# Reading the interface between a minibinder and a topology modulation protein

The surface covered by this binder is a largely helical patch on a topology modulation protein from Bacillota, where aromatic and aliphatic side chains lie among charged ones. The binder, 82 residues long, meets it with two helices. All structures and binding outcomes here are computed, not measured.

Target sequence: MKKVLVIGCPGTGKSTFSSRLSKESGLPVIHLDSFYWKPGWISCSNQEFDEILKNLLLQETYIMDGNYGRTLDFRIPFADTVYFFDFPRYLCLYRVIKRTIWNHGTTGEYMGKDCPESIDYKFIKSVWNFRKNQRMRIIKVLEKYKGSKNIVIFRKPKEVNNYFKSFSK

Starting binder: RREQKENRDEEEYEEKKYDKEDYKEFFIIFLLLFKLLSKIFKKASNSGDKKTKKRSKRQLKILFVFLKIFFEIFSEELKELK

Backbone model:
């Protein structure tokens, strides 16, 4: 395991998984969100992001954390392992909403001065429509590589915990 | 008969299957948010601590915003289904 993709719906704990996998494997984590979003929530263009991604894919080892389904066909040939977080969307939304309420309700302020409360109609709708807009594409791409790459699909949080039990001995 | 390029490719319209799953998932997320609402409200009602009540009121406001957004999405999907 040298070149790993971690993909899936928001609210699934991909970043937490990537950090833990990095500790267990020694592989470095690349958080694609840190390259896509500029200060003030200004995104890259598709062309700009694709150039950044091409450079990142030249690295010898990585855990590349981020869904960015449009680019999956471009990324997956380089990977030996893919982790797909395929949780039900109601669970993804619930976890995102609960986390937002806890963070803002307990501190009295949202996280970061440059990151206003960004959970809005567009974001919630994008999470809700992930099944229709992105999931089917991801599954079709993963099926093309089923025999040649190590593909692990998590459908619920318990499966993630069970997976790491094999590492902890 | 003349050989034509017909659309014999079966179009896999699994989208309508997702309509059934959409309603089920709307129901489940609504129940989860309602449980969260009840938990926060119970904390606010049972606490004598002003800080806990203030925090719970902020949490309820945020949750109400999410409930409004969620119902708006649901209403739009109902219009699309006719």
């Amino acid at each position: 395991m040298k070149k790993v993709l971690v993909i899936g719906c928001p609210g699934t704990g991909k970043s937490t998984f990537s950090s833990r996998l990095s500790k267990e494997s020694g592989l470095p984590v690349i958080h694609l969100d840190s390259f896509y979003w500029k200060p003030g929530w200004i995104s890259c263009s598709n062309q700009e992001f694709d150039e950044i991604l091409k450079n990142l894919l030249l690295q010898e080892t990585y855990i590349m954390d981020g869904n960015y389904g449009r680019t999956l066909d471009f990324r997956i040939p380089f990977a030996d392992t893919v982790y797909f977080f395929d949780f039900p969307r109601y669970l993804c939304l619930y976890r995102v909403i609960k986390r937002t309420i806890w963070n803002h309700g307990t501190t009295g302020e949202y996280m970061g001065k440059d990151c206003p409360e960004s959970i809005d109609y567009k974001f919630i709708k994008s999470v809700w429509n992930f099944r229709k807009n992105q999931r089917m594409r991801i599954i079709k791409v993963l099926e093309k590589y089923k025999g040649s790459k190590n593909i692990v699909i998590f459908r619920k949080p318990k499966e993630v915990n069970n997976y790491f039990k094999s590492f902890s001995k | 008969r003349r050989e034509q390029k017909e659309n014999r490719d079966e179009e896999e319209y699994e989208e309508k299957k997702y309509d059934k799953e959409d309603y089920k998932e709307f129901f489940i997320i609504f129940l989860l948010l309602f449980k969260l609402l009840s938990k926060i409200f119970k904390k606010a009602s049972n606490s004598g601590d002003k800080k806990t009540k203030k925090r719970s009121k902020r949490q309820l406001k945020i949750l109400f915003v999410f409930l409004k957004i969620f119902f708006e999405i649901f209403s739009e999907e109902l219009k699309e289904l006719k």

Below, residues numbered up to 82 are the binder's, and all higher numbers are the target's. Each mutant is compared with the parent sequence, meaning the best design so far.

## Mutant 1

Is p.Tyr18Glu/p.Arg58Glu bad news for binding?

The prediction is neither good nor bad. Position 18, in helix 1, has no stable contact either way. In helix 2, Glu58 gives up arginine's contact with the target's Gly108, which appears dispensable. The parent sequence stays.

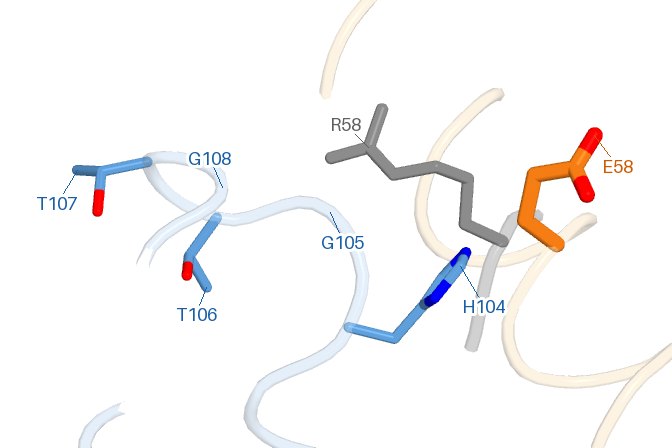
p.Arg58Glu near target residues His104 to Gly108, with the old side chain gray, the new one orange and the target blue. Throughout, dashed lines are the polar contacts of just the one model drawn; the text follows the consensus of the predictions, so the two can differ.

## Mutant 2

Does p.Glu21Gln compromise recognition of the target?

No, predicted recognition is unaffected. Glu21 in helix 1 only grazes the target's Arg131, while neutral glutamine rests against it. The closer contact brings no evident benefit and is not kept.

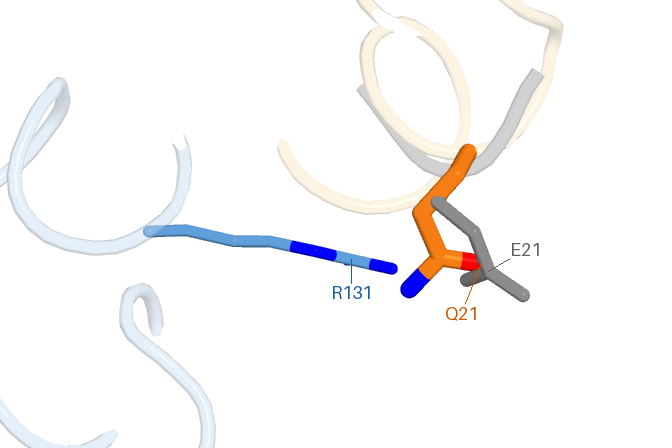
p.Glu21Gln beside target Arg131.

## Mutant 3

What happens to binding when the binder carries p.Tyr18Glu/p.Glu21Phe?

Predicted binding stays level. Position 18 remains unengaged, and Phe21 loses even the faint contact with Arg131. Both positions seem peripheral, and neither mutation is retained.

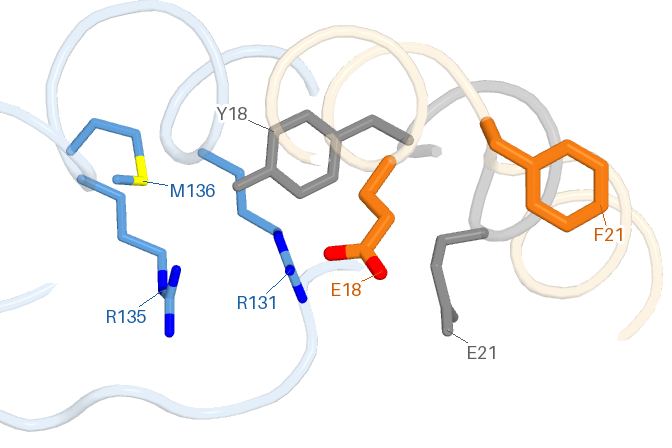
p.Tyr18Glu/p.Glu21Phe with target Arg131, Arg135 and Met136.

## Mutant 4

Is p.Leu32Ile/p.Phe66Tyr likely to gain or lose affinity?

Neither; predicted affinity holds. Ile32 in helix 1 preserves leucine's contact with Tyr94. In helix 2, Tyr66 still meets Ile97, Thr100 and Ile124 and adds a hydrogen bond to Thr100, but leaves Ile101 and Ile119. Gains and losses may cancel, and the parent sequence stands.

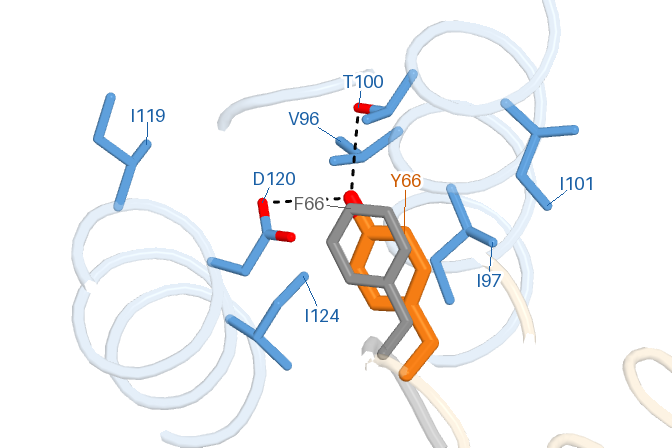
p.Phe66Tyr among target Ile97, Thr100, Ile101, Ile119 and Ile124.

## Mutant 5

How should p.Gln59Glu rank against the parent sequence?

Far below it in predicted binding. Gln59 in helix 2 lies against Ile101, whereas glutamate finds no lasting partner. The binder shifts, and its Ile29 and Leu32 leave Tyr94. A charge is probably costly beside this hydrophobic target residue. The mutant is discarded.

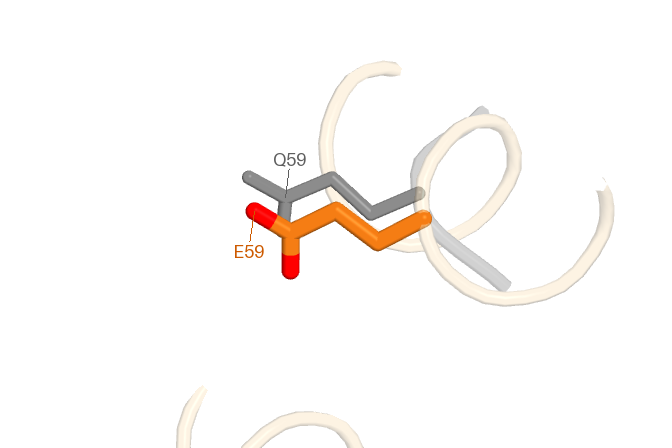
p.Gln59Glu, with the old binder laid onto the new pose and no target residue close enough to draw.

## Mutant 6

Is p.Leu36Arg/p.Arg58Lys a stronger or weaker binder than the parent sequence?

It is predicted to be much weaker. Leu36 in helix 1 leans on the target's Lys98; arginine adds a hydrogen bond to Tyr94 but brings positive charge close to that lysine. Lys58 now hydrogen-bonds to the backbone of Gly108, which arginine simply touched. Repulsion at position 36 is a plausible cause, though not isolated. Both mutations are dropped.

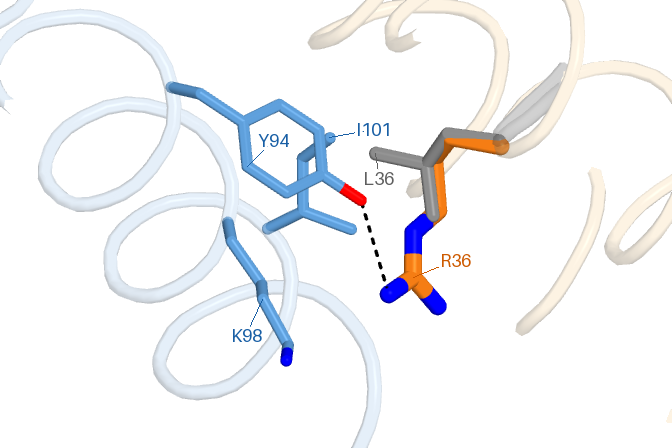
p.Leu36Arg near target Tyr94, Lys98 and Ile101.

## Mutant 7

Does p.Tyr18Met/p.Phe66Leu spell trouble for binding?

No, predicted binding is about the same. Met18, like tyrosine, has no regular partner. The smaller Leu66 retains Ile97 and Ile119 but loses Thr100, Ile101 and Ile124. New hydrogen bonds from the binder's Glu25 and Gln59 to the target backbone may compensate. The parent sequence is unchanged.

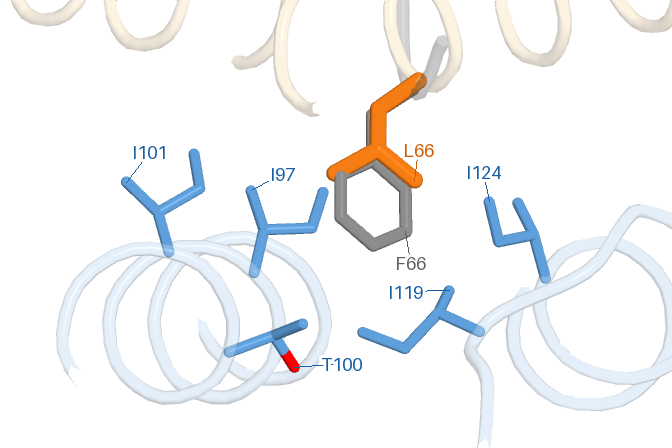
p.Phe66Leu with target Ile97, Thr100, Ile101, Ile119 and Ile124.

## Mutant 8

Does p.Glu25Leu compromise recognition?

Yes, severely, according to the prediction. Like glutamate, leucine at this helix 1 position touches Arg89, Tyr90 and Trp128, but it cannot form the salt bridges to Arg89 and Arg131. Ile29 also loses Leu93 and Tyr94. The negative charge appears to anchor the helix, and Glu25 stays.

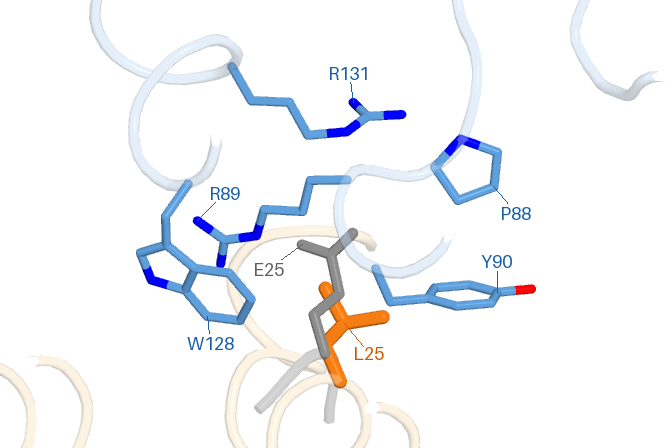
p.Glu25Leu among target Arg89, Tyr90, Trp128 and Arg131.

## Mutant 9

What happens to binding with p.Phe66Tyr/p.Glu72Arg?

Predicted binding improves, and this becomes the parent sequence. Tyr66 keeps Ile97, Thr100 and Ile124 while losing Ile101 and Ile119. Further along helix 2, Arg72 lies against Tyr121, which glutamate hardly reached; long, basic side chains often suit aromatic rings. Tyr66 brought no gain in mutant 4, which hints at Arg72, but neither mutation is tested alone.

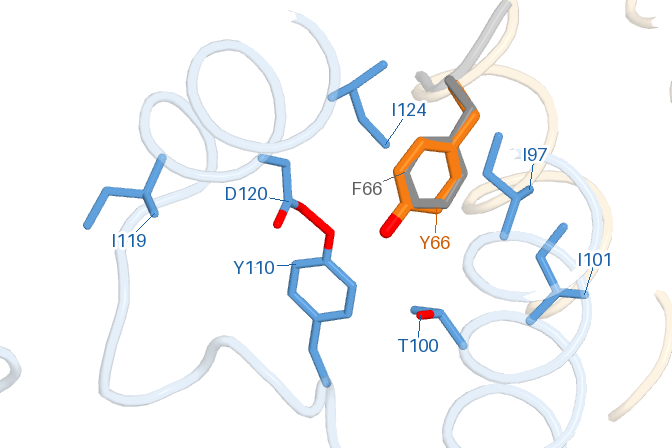
p.Phe66Tyr near target Ile97, Thr100, Ile101 and Ile124.

## Mutant 10

Should p.Glu77Ala gain or lose affinity?

Neither, by the prediction. Glu77 in helix 2 just brushes Trp128 and Asn129, and alanine has no persistent contact. The binder shifts, gaining a salt bridge from Asp22 to Lys132 while Ile73 leaves Trp128. With no net advantage, Glu77 remains.

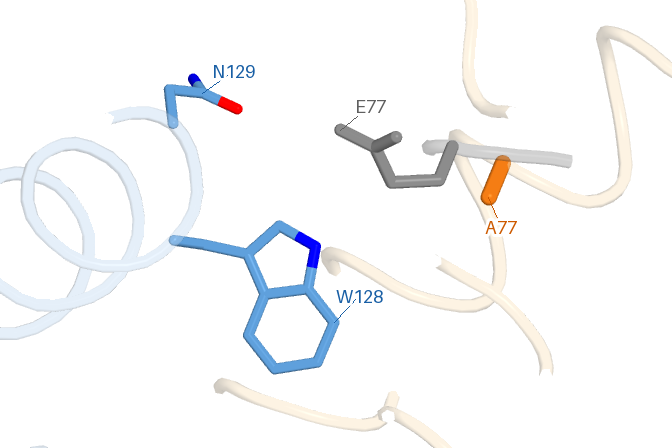
p.Glu77Ala beside target Trp128 and Asn129.

## Mutant 11

Where does p.Phe70Val rank against the parent sequence?

Above it in predicted binding, so it is carried forward. Phe70 in helix 2 presses against Leu93 and Ile124, while valine only skims Leu93 and Ile97. Yet Ile29 gains contact with Trp128, and Glu77 hydrogen-bonds to that tryptophan. Removing the bulky ring may let neighboring side chains settle more favorably.

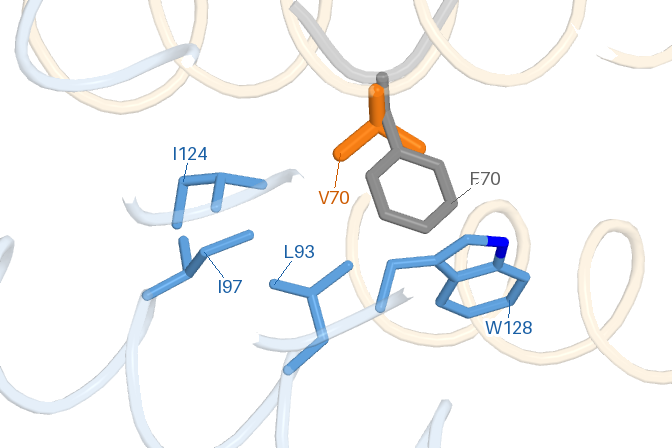
p.Phe70Val with target Leu93, Ile97, Ile124 and Trp128.

## Mutant 12

Does p.Ile28Val/p.Leu36Phe make a stronger or weaker binder?

Neither; it is modelled as equivalent. Val28 in helix 1 maintains isoleucine's contact with Tyr90. Phe36 keeps Lys98 and Trp102, exchanging Tyr94 for Ile101. Both sites seem to accept another nonpolar shape, but neither mutation is adopted.

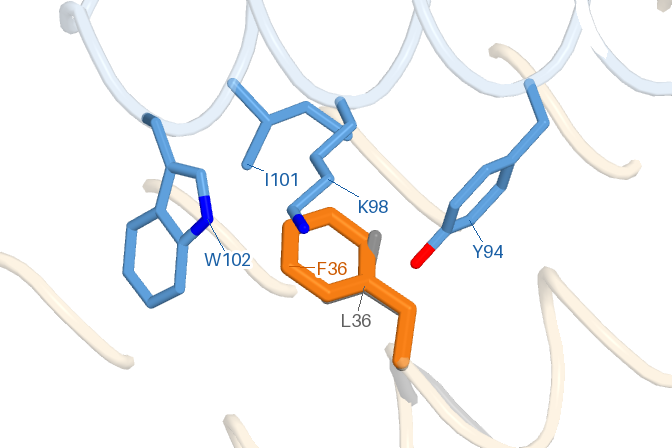
p.Leu36Phe among target Tyr94, Lys98, Ile101 and Trp102.

## Mutant 13

Is p.Gln59Trp/p.Ile69Arg bad news for binding?

Yes, very bad in the prediction. Trp59 adds Trp102 to glutamine's contacts with Ile101 and Gly105. In helix 2, Ile69 nestled among Glu117, Asp120, Tyr121 and Ile124; arginine leaves them all for Pro116, hydrogen-bonding to its backbone. The binder sits differently. Either enlargement could disrupt the fit, and both are rejected.

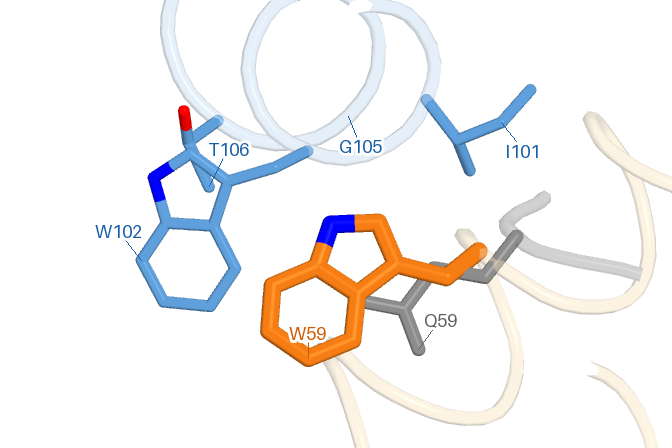
p.Gln59Trp near target Ile101, Trp102, Gly105 and Thr106.

## Mutant 14

Does p.Lys61Leu/p.Ile62Val impair recognition?

No, computed recognition is essentially unchanged. In helix 2, position 61 has no consistent contact with either side chain. The shorter Val62 holds Ile101 but no longer reaches His104 or Tyr110, so those two contacts appear expendable. The parent sequence is retained.

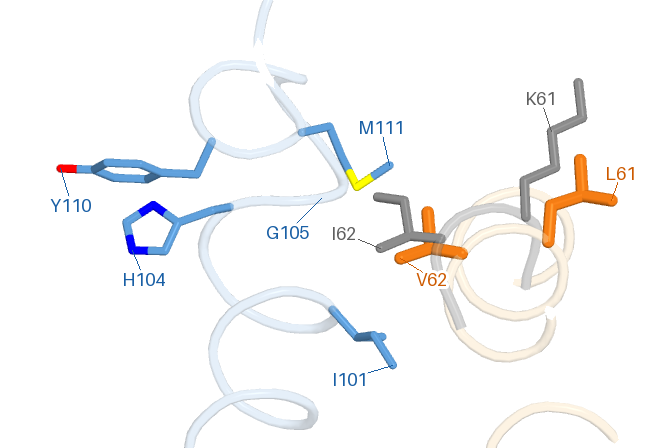
p.Lys61Leu/p.Ile62Val with target Ile101, His104 and Tyr110.

## Mutant 15

What becomes of binding with p.Glu15Lys/p.Ile29Leu?

It is expected to stay level. The charge reversal at position 15 in helix 1 involves no stable target contact. Leu29 meets Tyr90, Leu93, Tyr94 and Trp128 just as isoleucine does, suggesting that either isomer fills this hydrophobic site. Neither mutation is kept.

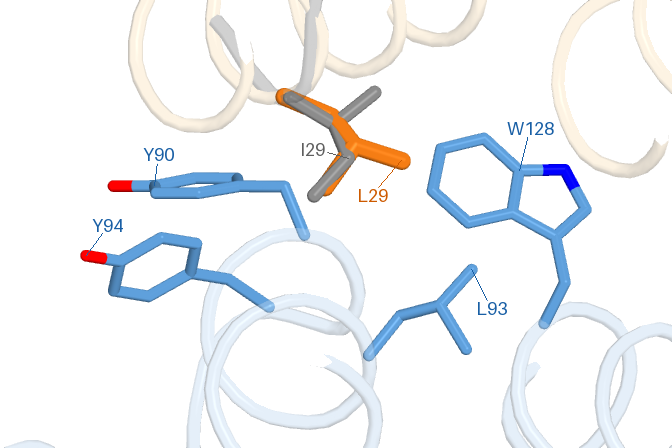
p.Ile29Leu among target Tyr90, Leu93, Tyr94 and Trp128.

## Mutant 16

Is p.Leu63Pro/p.Glu76Gln likely to gain or lose affinity?

It is predicted to lose a great deal. Pro63 still touches Ile101, as leucine does, but proline tends to distort helices. Later in helix 2, Gln76 preserves the hydrogen bond to Tyr121 but loses the packing against it and the salt bridge to Lys125. The binder shifts. Either mutation could be responsible, and both are discarded.

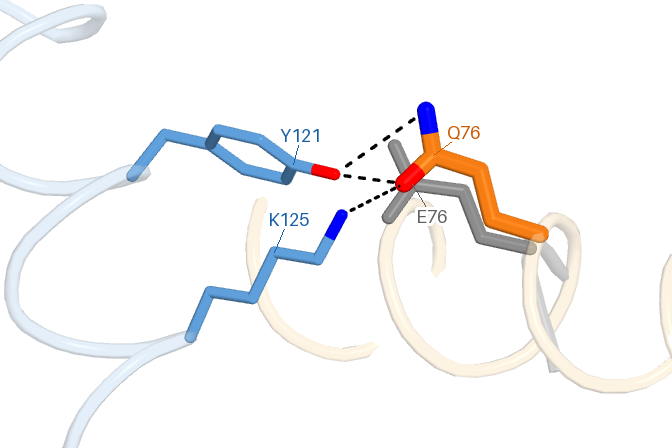
p.Glu76Gln beside target Tyr121 and Lys125.

## Mutant 17

How does p.Leu32Lys/p.Arg72Lys rank against the parent sequence?

Level with it in predicted binding. Lys32 keeps leucine's contact with Tyr94 and adds Tyr90, while Lys72 replaces arginine against Tyr121. Lysine's long hydrocarbon stem probably serves at both sites. The parent sequence stands.

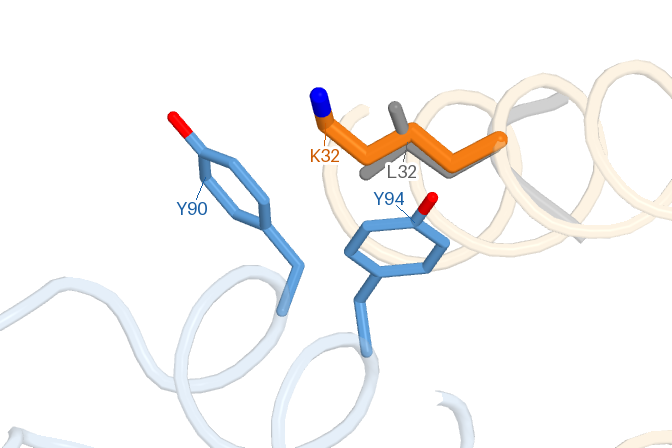
p.Leu32Lys near target Tyr90 and Tyr94.

## What this target wants

The best design carries p.Phe66Tyr/p.Phe70Val/p.Glu72Arg. Its predicted binding is far better than the starting binder's, and its interface is modelled with confidence.

Final binder: RREQKENRDEEEYEEKKYDKEDYKEFFIIFLLLFKLLSKIFKKASNSGDKKTKKRSKRQLKILFVYLKIVFRIFSEELKELK

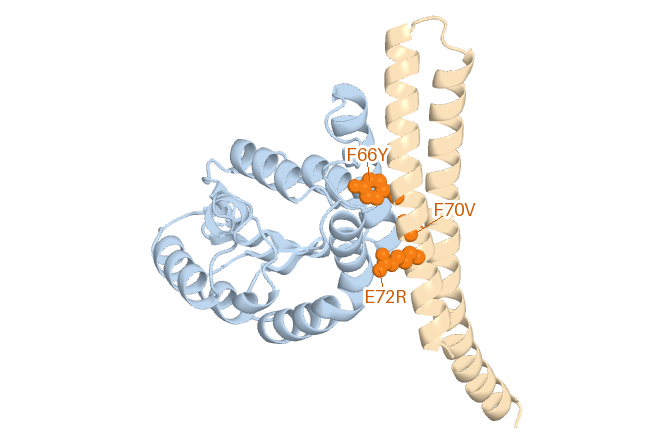
The final complex, with the target pale blue, the binder pale orange and side chains that differ from the start as orange spheres.

On helix 1, the predictions favor glutamate at position 25, facing the target's Arg89 and Arg131, and isoleucine or leucine at 29, among Tyr90, Leu93, Tyr94 and Trp128. Position 36 suits a nonpolar residue beside Lys98. Position 32 accepts leucine, isoleucine or lysine, while 15, 18, 21 and 61 seem to matter little.

On helix 2, they favor glutamine at 59 against Ile101, a ring or leucine at 66 against Ile97, valine over phenylalanine at 70, and a long basic side chain at 72 against Tyr121. Leu63, Ile69 and Glu76, which pairs with Lys125, are best left in place, although each is changed only alongside another mutation.

The predictions argue most clearly against leucine in place of Glu25 and glutamate at 59. Paired mutations also caution against positive charge near Lys98, added bulk at 59 or 69, and proline within helix 2.